The target is the protein RibT, and the sequence used here may represent one domain of it. The binding site spans the face of several strands, the loops next to them and a helix near the C-terminus.

Target sequence: MLIQYKKDFEKTTMGLLSYLPDFKNLDNLKDEMRLNQAKNDFQLFLYRNDESNIIGVIGTQNDDHFIVIRYLSLAPGYRDEEHERKILSDLKDNYPNKKITALPEFTYLLKLDKNND

The starting design is a minibinder of 85 residues: SKSEPELLLEALKLVLMGEPKFGGKIVKRAEKKVKEGGLTAEEYKKAVLNIIKEVAKEYAYTDKDKKKMKLIYNGVKIAFENFDN

Predicted structure:
């Protein structure tokens, strides 16, 4: 389940983002946190599993016709296709009238949108 | 309402927004192709992938730049293949 970022989750969110190479640098991470708060079209979501544990973070940009996946970070032990599919499905449910795209490093997630039919 | 090539151009701009070195060169040429008109969505997708190859050939000299352009090419290809999903 995707929930919107709130300041109460700041420490957990920064921990999850720090798994991403660009955000191992603390200044870059602090700048990203400021950017997500300053830009109306940028949003962070936290992914909470069935046990109510926050196990992931997804950064998005909202556009008129698209939702852009800017990055996705999962906690160790949850980095698999099953969790990625659930996150993508929940993101699509939040934006039923928009197409989903991604930055080049994250377009592999778009391939998980294939159905069996 | 926008045409399918216009929407593909919009998607391309978003996919490449984090690519300061090569994104502008690709988008500028892709914009010209939309303005010229006359392409189906599939023809436009192919034209954009060829533009990426041309920009790579003209500007990507180092191994780092070549790896970046391969990532861009593959990323755009996947985004276009999943455009209708």
């Amino acid at each position: 389940m995707l929930i919107q970022y709130k300041k109460d989750f700041e420490k957990t969110t920064m921990g999850l983002l720090s798994y991403l190479p660009d955000f191992k640098n603390l200044d870059n991470l602090k700048d990203e946190m400021r950017l997500n708060q300053a830009k109306n079209d940028f949003q962070l979501f936290l992914y909470r599993n069935d046990e109510s544990n926050i196990i992931g973070v997804i950064g998005t940009q909202n556009d008129d016709h698209f939702i852009v996946i800017r990055y996705l970070s999962l906690a160790p032990g949850y980095r698999d296709e099953e969790h990625e599919r659930k996150i993508l499905s929940d993101l699509k449910d939040n934006y039923p009238n928009k197409k989903i795209t991604a930055l080049p490093e994250f377009t592999y997630l778009l391939k998980l949108d294939k159905n069996n039919d | 309402s926008k045409s399918e090539p216009e929407l593909l151009l919009e998607a391309l701009k978003l996919v490449l927004m984090g690519e300061p070195k090569f994104g502008g060169k690709i988008v500028k040429r892709a914009e010209k192709k939309v303005k010229e008109g006359g392409l189906t969505a599939e023809e436009y997708k192919k034209a954009v992938l060829n533009i990426i190859k041309e920009v790579a050939k003209e500007y990507a000299y180092t191994d780092k730049d070549k790896k970046k352009m391969k990532l861009i090419y593959n990323g755009v290809k996947i985004a276009f293949e999943n455009f209708d999903n």

Nothing was tested at the bench; all structures and effects on binding are a model's predictions.

In the starting complex, the binder's first helix lays Leu7, Glu10, Ala11, Leu14 and Val15 across a surface formed by the target's Asp63, His65, Phe66, Val68 and Pro104, with Met17 in the following loop. The binder's fourth helix brings Leu71, Ile78 and Asn82 against the target stretch from Pro104 to Lys111, and Phe83, just beyond that helix, meets the target's Phe66 and Lys99. Each variant makes one mutation in the current lead and is compared with it, beginning with the starting design.

L71K, in the binder's fourth helix, is computed to be unfavorable. Leucine rests against the target's Pro104 and Glu105, whereas lysine forms a salt bridge with Glu105 and leaves the proline. An exposed ion pair must compete with water, so it probably does not repay the loss of nonpolar contact with the proline ring.

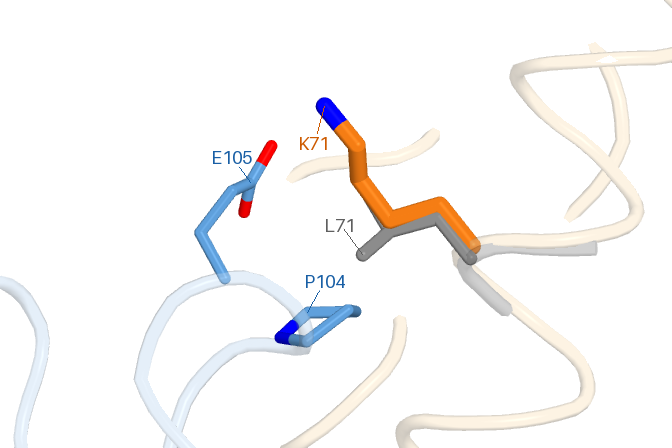
L71K is shown beside target Pro104 and Glu105, with the old side chain in gray, the new one in orange and target residues in blue. These views use one predicted model apiece and draw its polar contacts as dashes; some don't hold up in repeat predictions, and the text doesn't count them.

F83D, in the binder's C-terminal loop, gives a large predicted loss. Phenylalanine lies against the target's Phe66 and Lys99 and makes a backbone hydrogen bond to the lysine. Aspartate exchanges all of this for a salt bridge with Lys99, and the binder's Lys2 also loses touch with target His65. Matching the charge appears to be a poor substitute for aromatic packing.

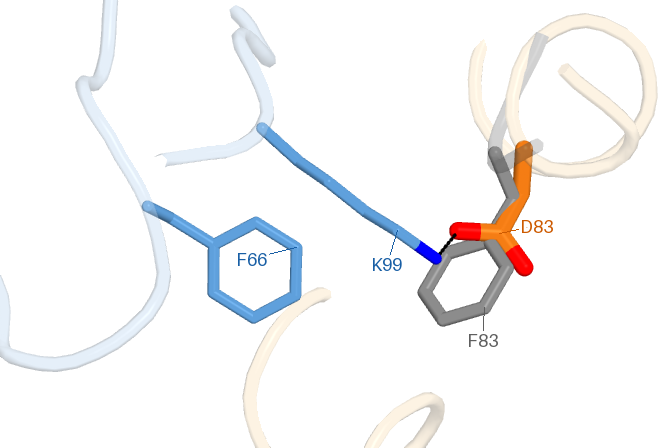
F83D is shown with the target's Phe66 and Lys99.

With L71F, predicted affinity decreases sharply. Phenylalanine still contacts the target's Pro104 and Glu105, and the binder's Asn82 even gains a hydrogen bond to the backbone of target Ile100. The contacts do not explain the loss, although the larger, rigid ring may fit less comfortably than leucine.

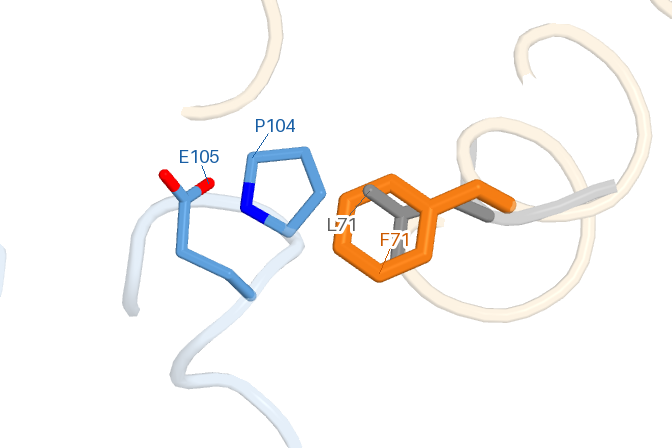
L71F appears next to Pro104 and Glu105 of the target.

L71P makes the design far less likely to bind, by the model. Proline only grazes the target's Pro104 and gives up leucine's contact with Glu105. It also lacks the amide hydrogen needed for helical hydrogen bonding, so it may distort the fourth helix. The binder's Glu19 no longer sits near the like charge of target Glu105, but any relief is evidently too small to compensate.

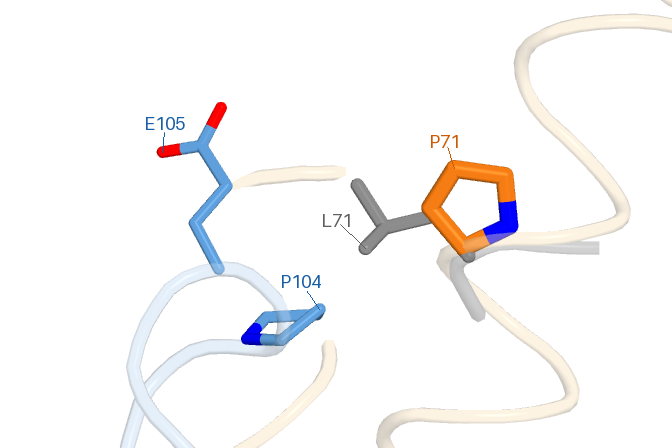
The L71P site is drawn with target Pro104 and Glu105.

L7Y, in the first helix, is computed to be strongly unfavorable. Tyrosine leans on the target's His65 as leucine does, while the binder's Lys2 loses its own contact with that histidine. The bulkier ring may disturb this edge of the interface, though so small a change in contacts hardly accounts for the size of the effect.

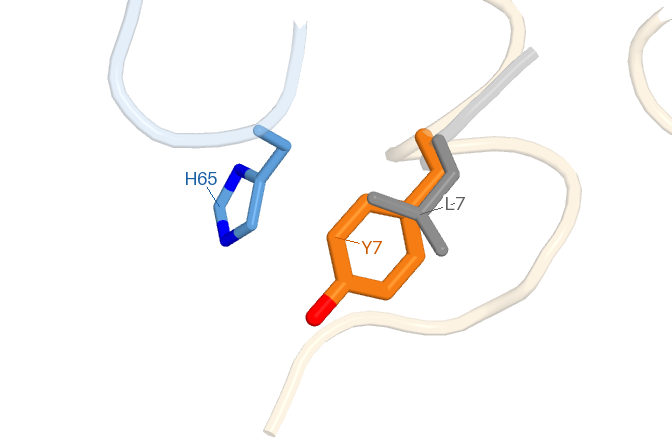
L7Y is shown alongside the target's His65.

M17K, in the loop after the first helix, brings a predicted loss. Methionine nestles among the target's Gln61, Val68, Arg70 and Leu103, but lysine merely brushes Asp41 and Gln61. A charged tip is probably ill suited to a spot bordered by nonpolar side chains and a positive arginine, and no firm interaction replaces the packing.

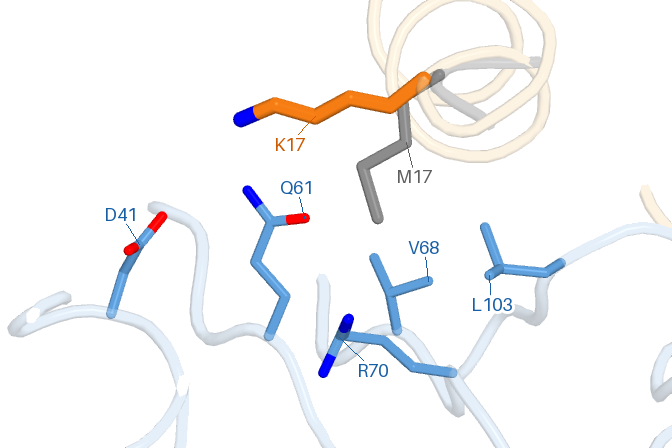
M17K is drawn among target Asp41, Gln61, Val68, Arg70 and Leu103.

D84R, near the binder's C-terminus, decreases predicted affinity. Both side chains make only glancing contact with the target's Lys99, so packing offers no explanation. The likelier cause is electrostatic: a negative charge near that lysine becomes positive, and charges can act without close contact.

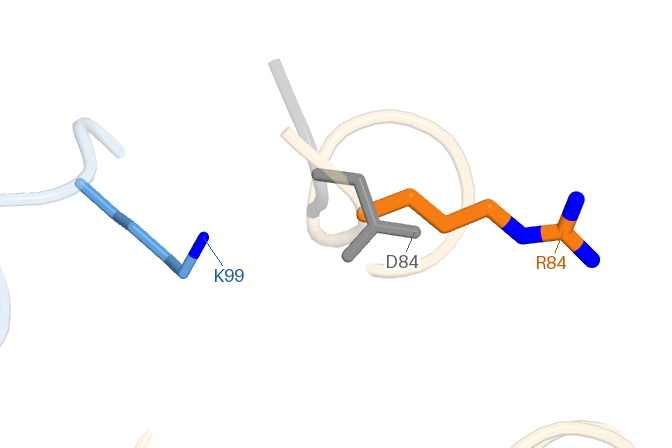
D84R is shown with Lys99 of the target.

I78V, in the fourth helix, leaves predicted binding essentially unchanged. Valine is a carbon smaller than isoleucine but keeps the branched, nonpolar shape and the contacts with the target's Thr107 and Lys111. The extra carbon seems to matter little. Without a gain, the mutation is not carried forward.

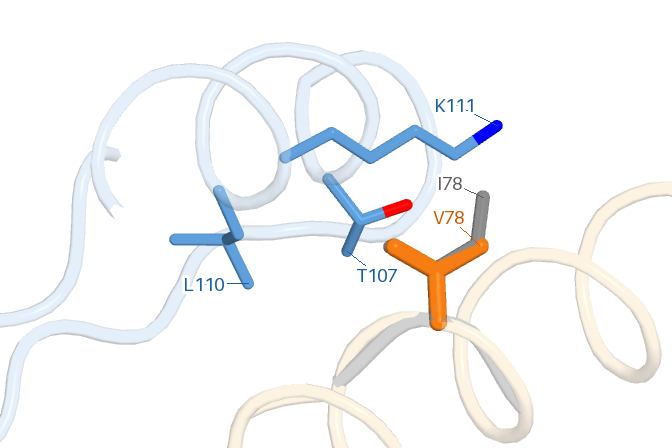
I78V appears with target Thr107, Leu110 and Lys111.

For F83P, the model predicts a large loss. The packing against the target's Phe66 and Lys99 disappears along with the backbone hydrogen bond, and proline settles against target Lys114 instead. Proline both removes the aromatic ring and restricts the backbone, and either change could draw the binder's tail from its original seat.

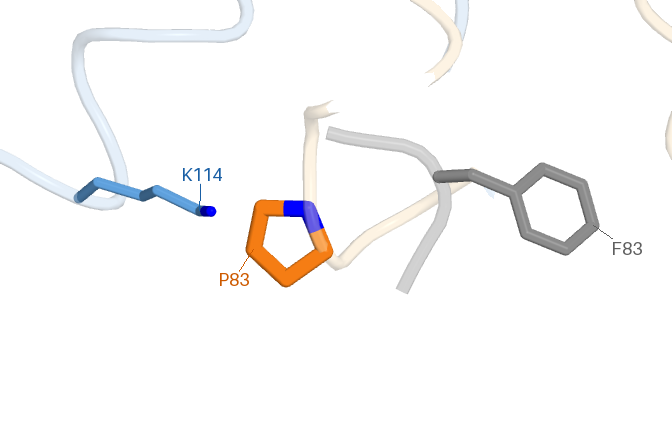
F83P is shown near target Lys114, with the old binder laid onto the new pose.

The L71R variant is less likely to bind, by the model. Arginine lies along the target's Glu105 but gives up leucine's contact with Pro104. This echoes the lysine variant and suggests that covering the proline matters more here than offering the glutamate a positive partner.

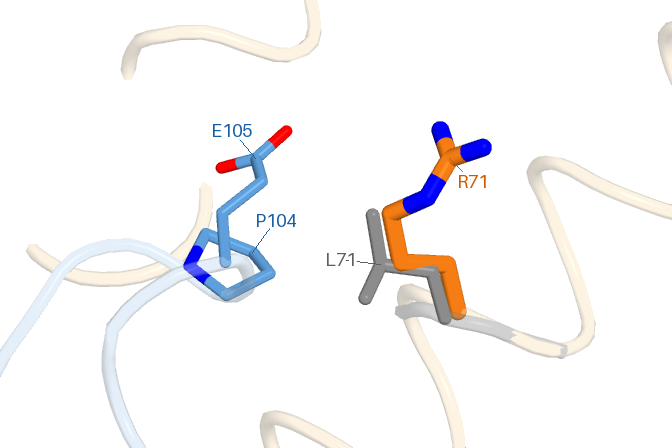
L71R is drawn beside the target's Pro104 and Glu105.

N82D, at the end of the fourth helix, is computed to be unfavorable. Aspartate touches the target's Leu110 just as asparagine does, while the binder's Lys2 loses contact with target His65. The two side chains are nearly the same shape, so the cost may come from placing a full charge against a nonpolar neighbor. The starting design is still the current lead.

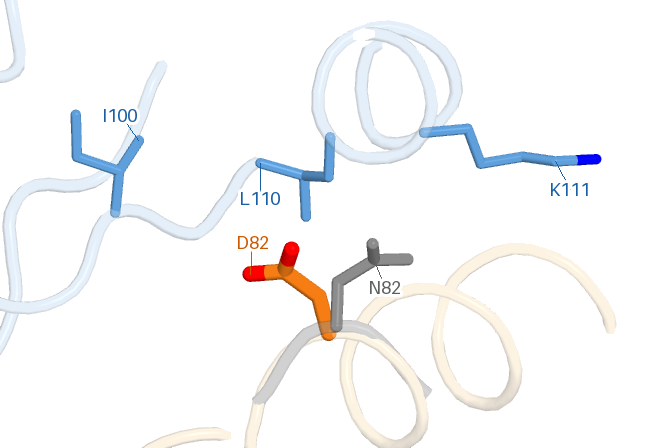
N82D is shown with target Ile100, Leu110 and Lys111.

M17Q produces a large predicted gain. Glutamine keeps methionine's contact with the target's Leu103, gives up those with Val68 and Arg70, and forms a hydrogen bond to Gln61. It has a similar reach to methionine but ends in a neutral amide, which plausibly suits this partly polar spot. Lysine, by comparison, provides neither the hydrogen bond nor the packing. This variant becomes the current lead.

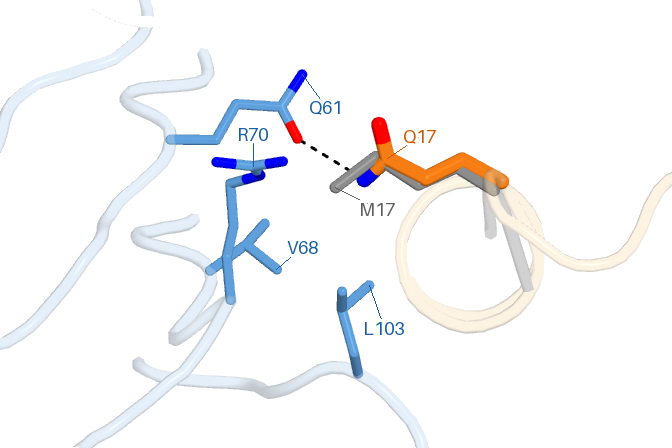
M17Q is drawn among the target's Gln61, Val68, Arg70 and Leu103.

With N82Y, predicted affinity increases. Asparagine contacts the target's Leu110, and tyrosine extends that contact to Lys111, probably because a broad ring can cover both the leucine and the hydrocarbon part of the lysine. Elsewhere, the binder's Gly75 gains a backbone hydrogen bond to target Thr107 and its Asn85 meets target Asp113, while its Glu10 stops packing against target His65 and Phe66. Some of the benefit may therefore come from a small resettling of the interface. The current lead now carries M17Q and N82Y.

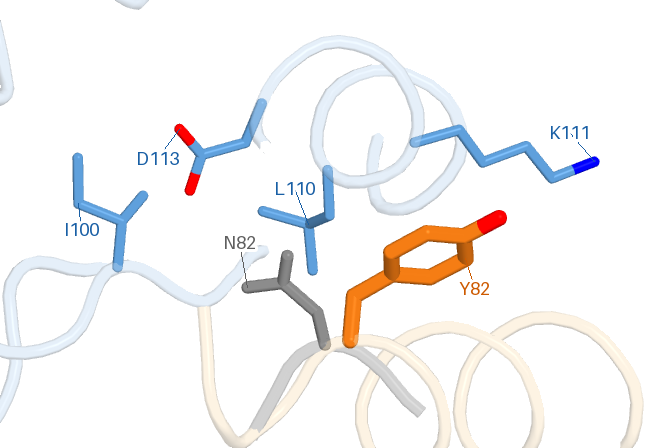
N82Y appears with target Ile100, Leu110, Lys111 and Asp113.

L14H, in the first helix, is computed to be highly unfavorable. Histidine retains leucine's contacts with the target's Asp63, Phe66 and Val68 and adds a hydrogen bond to Asp63, and the binder's Glu10 returns to Phe66. These contacts alone would not suggest a loss. One interpretation is that burying a polar ring against phenylalanine and valine costs more than the hydrogen bond returns.

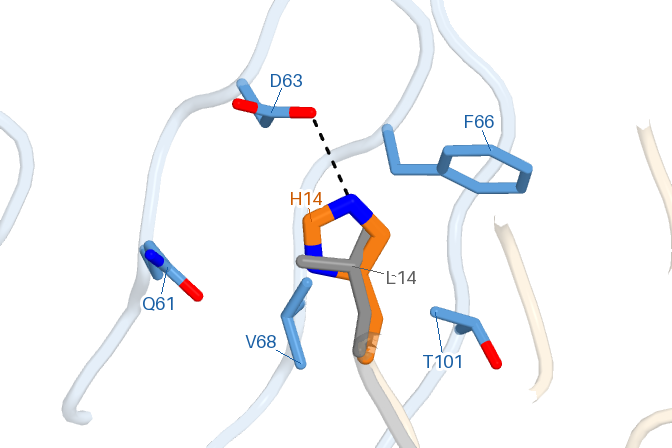
L14H is shown among target Gln61, Asp63, Phe66, Val68 and Thr101.

F83Y is about neutral in the model. Tyrosine preserves the packing against the target's Phe66 and Lys99, as well as the backbone hydrogen bond to Lys99. The ring seems to do the work, with the added hydroxyl making little difference. The current lead keeps Phe83.

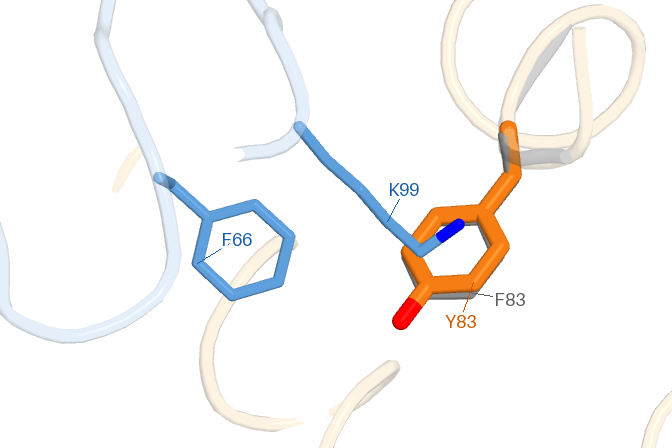
F83Y is drawn next to the target's Phe66 and Lys99.

F83Q lowers predicted affinity steeply. Glutamine still reaches the target's Phe66, but both the packing and the backbone hydrogen bond with Lys99 are gone. Taken with the aspartate, proline and tyrosine variants, this suggests that the position needs a large, flat ring to engage both target residues at once.

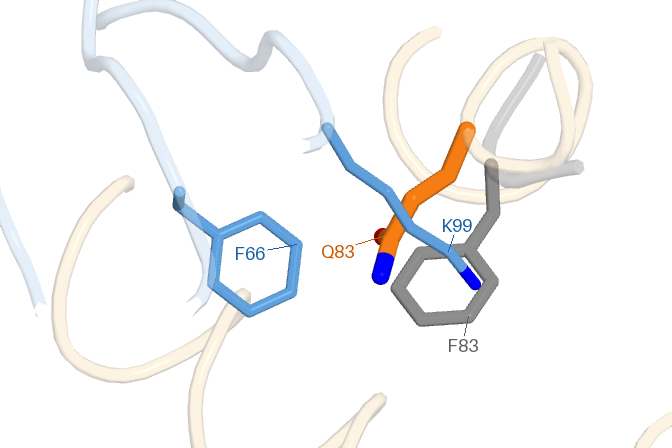
F83Q is shown beside target Phe66 and Lys99.

E10Q, in the first helix, yields no clear predicted gain or loss. Glutamate hydrogen bonds to the target's His65 but sits close to the negative Asp63. Glutamine removes that repulsion and rests against target Phe66, yet loses the hydrogen bond. The effects may roughly cancel, and Glu10 stays.

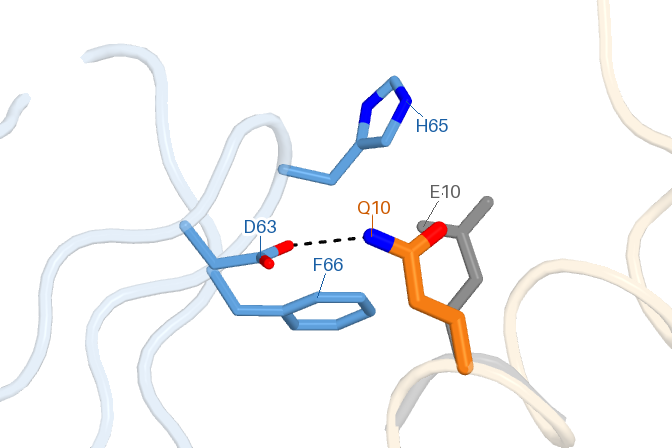
E10Q appears with the target's Asp63, His65 and Phe66.

L71D results in a predicted loss. Where leucine covers the target's Pro104 and Glu105, the short aspartate scarcely reaches the proline, and it brings a negative charge into the neighborhood of the glutamate. Since both signs of charge fare worse here, the missing nonpolar contact is a plausible common cause.

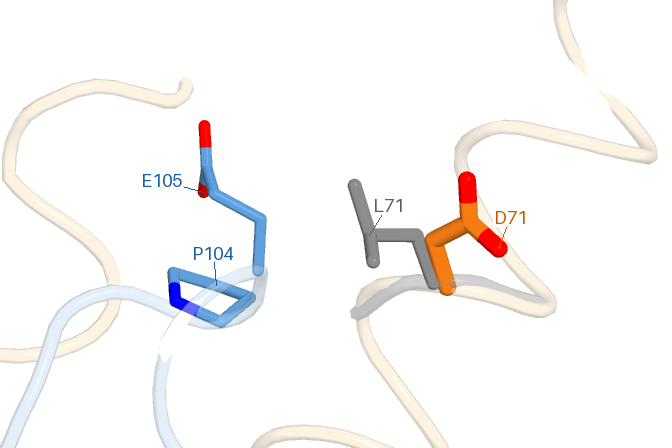
L71D is drawn with Pro104 and Glu105 of the target.

Y61F, in a binder loop, makes no appreciable difference to computed binding. Neither residue has a lasting contact with the target, so removing the hydroxyl presumably changes nothing that the interface depends on. The current lead retains Tyr61.

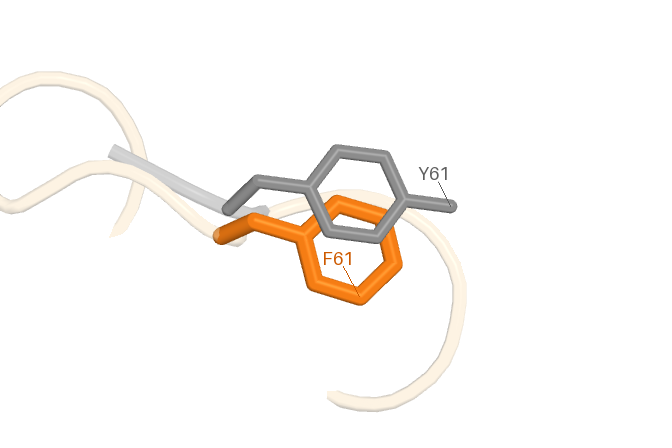
Y61F is shown with no target residue close enough to be drawn.

The best design overall carries M17Q and N82Y. By the model it is far more likely to bind than the starting design, and its interface is predicted with confidence.

Final sequence: SKSEPELLLEALKLVLQGEPKFGGKIVKRAEKKVKEGGLTAEEYKKAVLNIIKEVAKEYAYTDKDKKKMKLIYNGVKIAFEYFDN

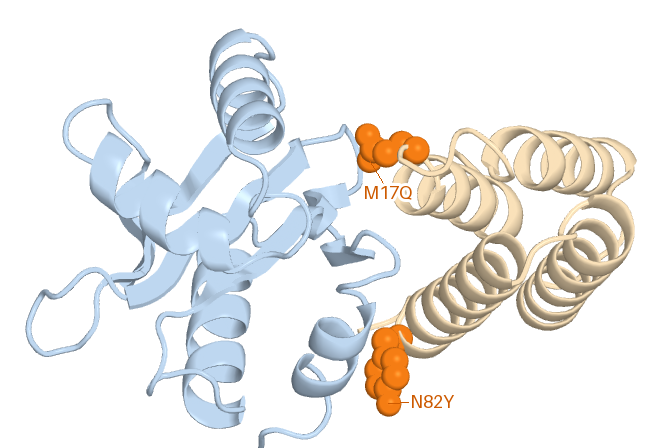
The whole final complex is shown with the target in pale blue, the binder in pale orange and the side chains changed by M17Q and N82Y as orange spheres.

For this surface of RibT, the predictions favor a binder anchored by well-fitted nonpolar side chains. Binder position 83 calls for an aromatic ring, phenylalanine or tyrosine, against the target's Phe66 and Lys99. Leucine is preferred over every alternative tried at position 14 against target Phe66 and Val68, at position 71 against target Pro104 and Glu105, and at position 7 against target His65, though positions 7 and 14 each rest on a single comparison. Position 78 accepts either isoleucine or valine.

Around these anchors, the predicted gains come from a neutral amide at binder position 17, which hydrogen bonds to target Gln61 while touching Leu103, and from tyrosine at position 82, which lies across target Leu110 and Lys111. Position 10 tolerates glutamate or glutamine, and position 84, near target Lys99, does better with aspartate than with arginine. The predictions argue against trading packing for a salt bridge, placing proline at 71 or 83, enlarging the leucines at 7 and 71 into aromatic rings, and putting polar side chains at 14, 71 or 83, even when they offer a new hydrogen bond or ion pair.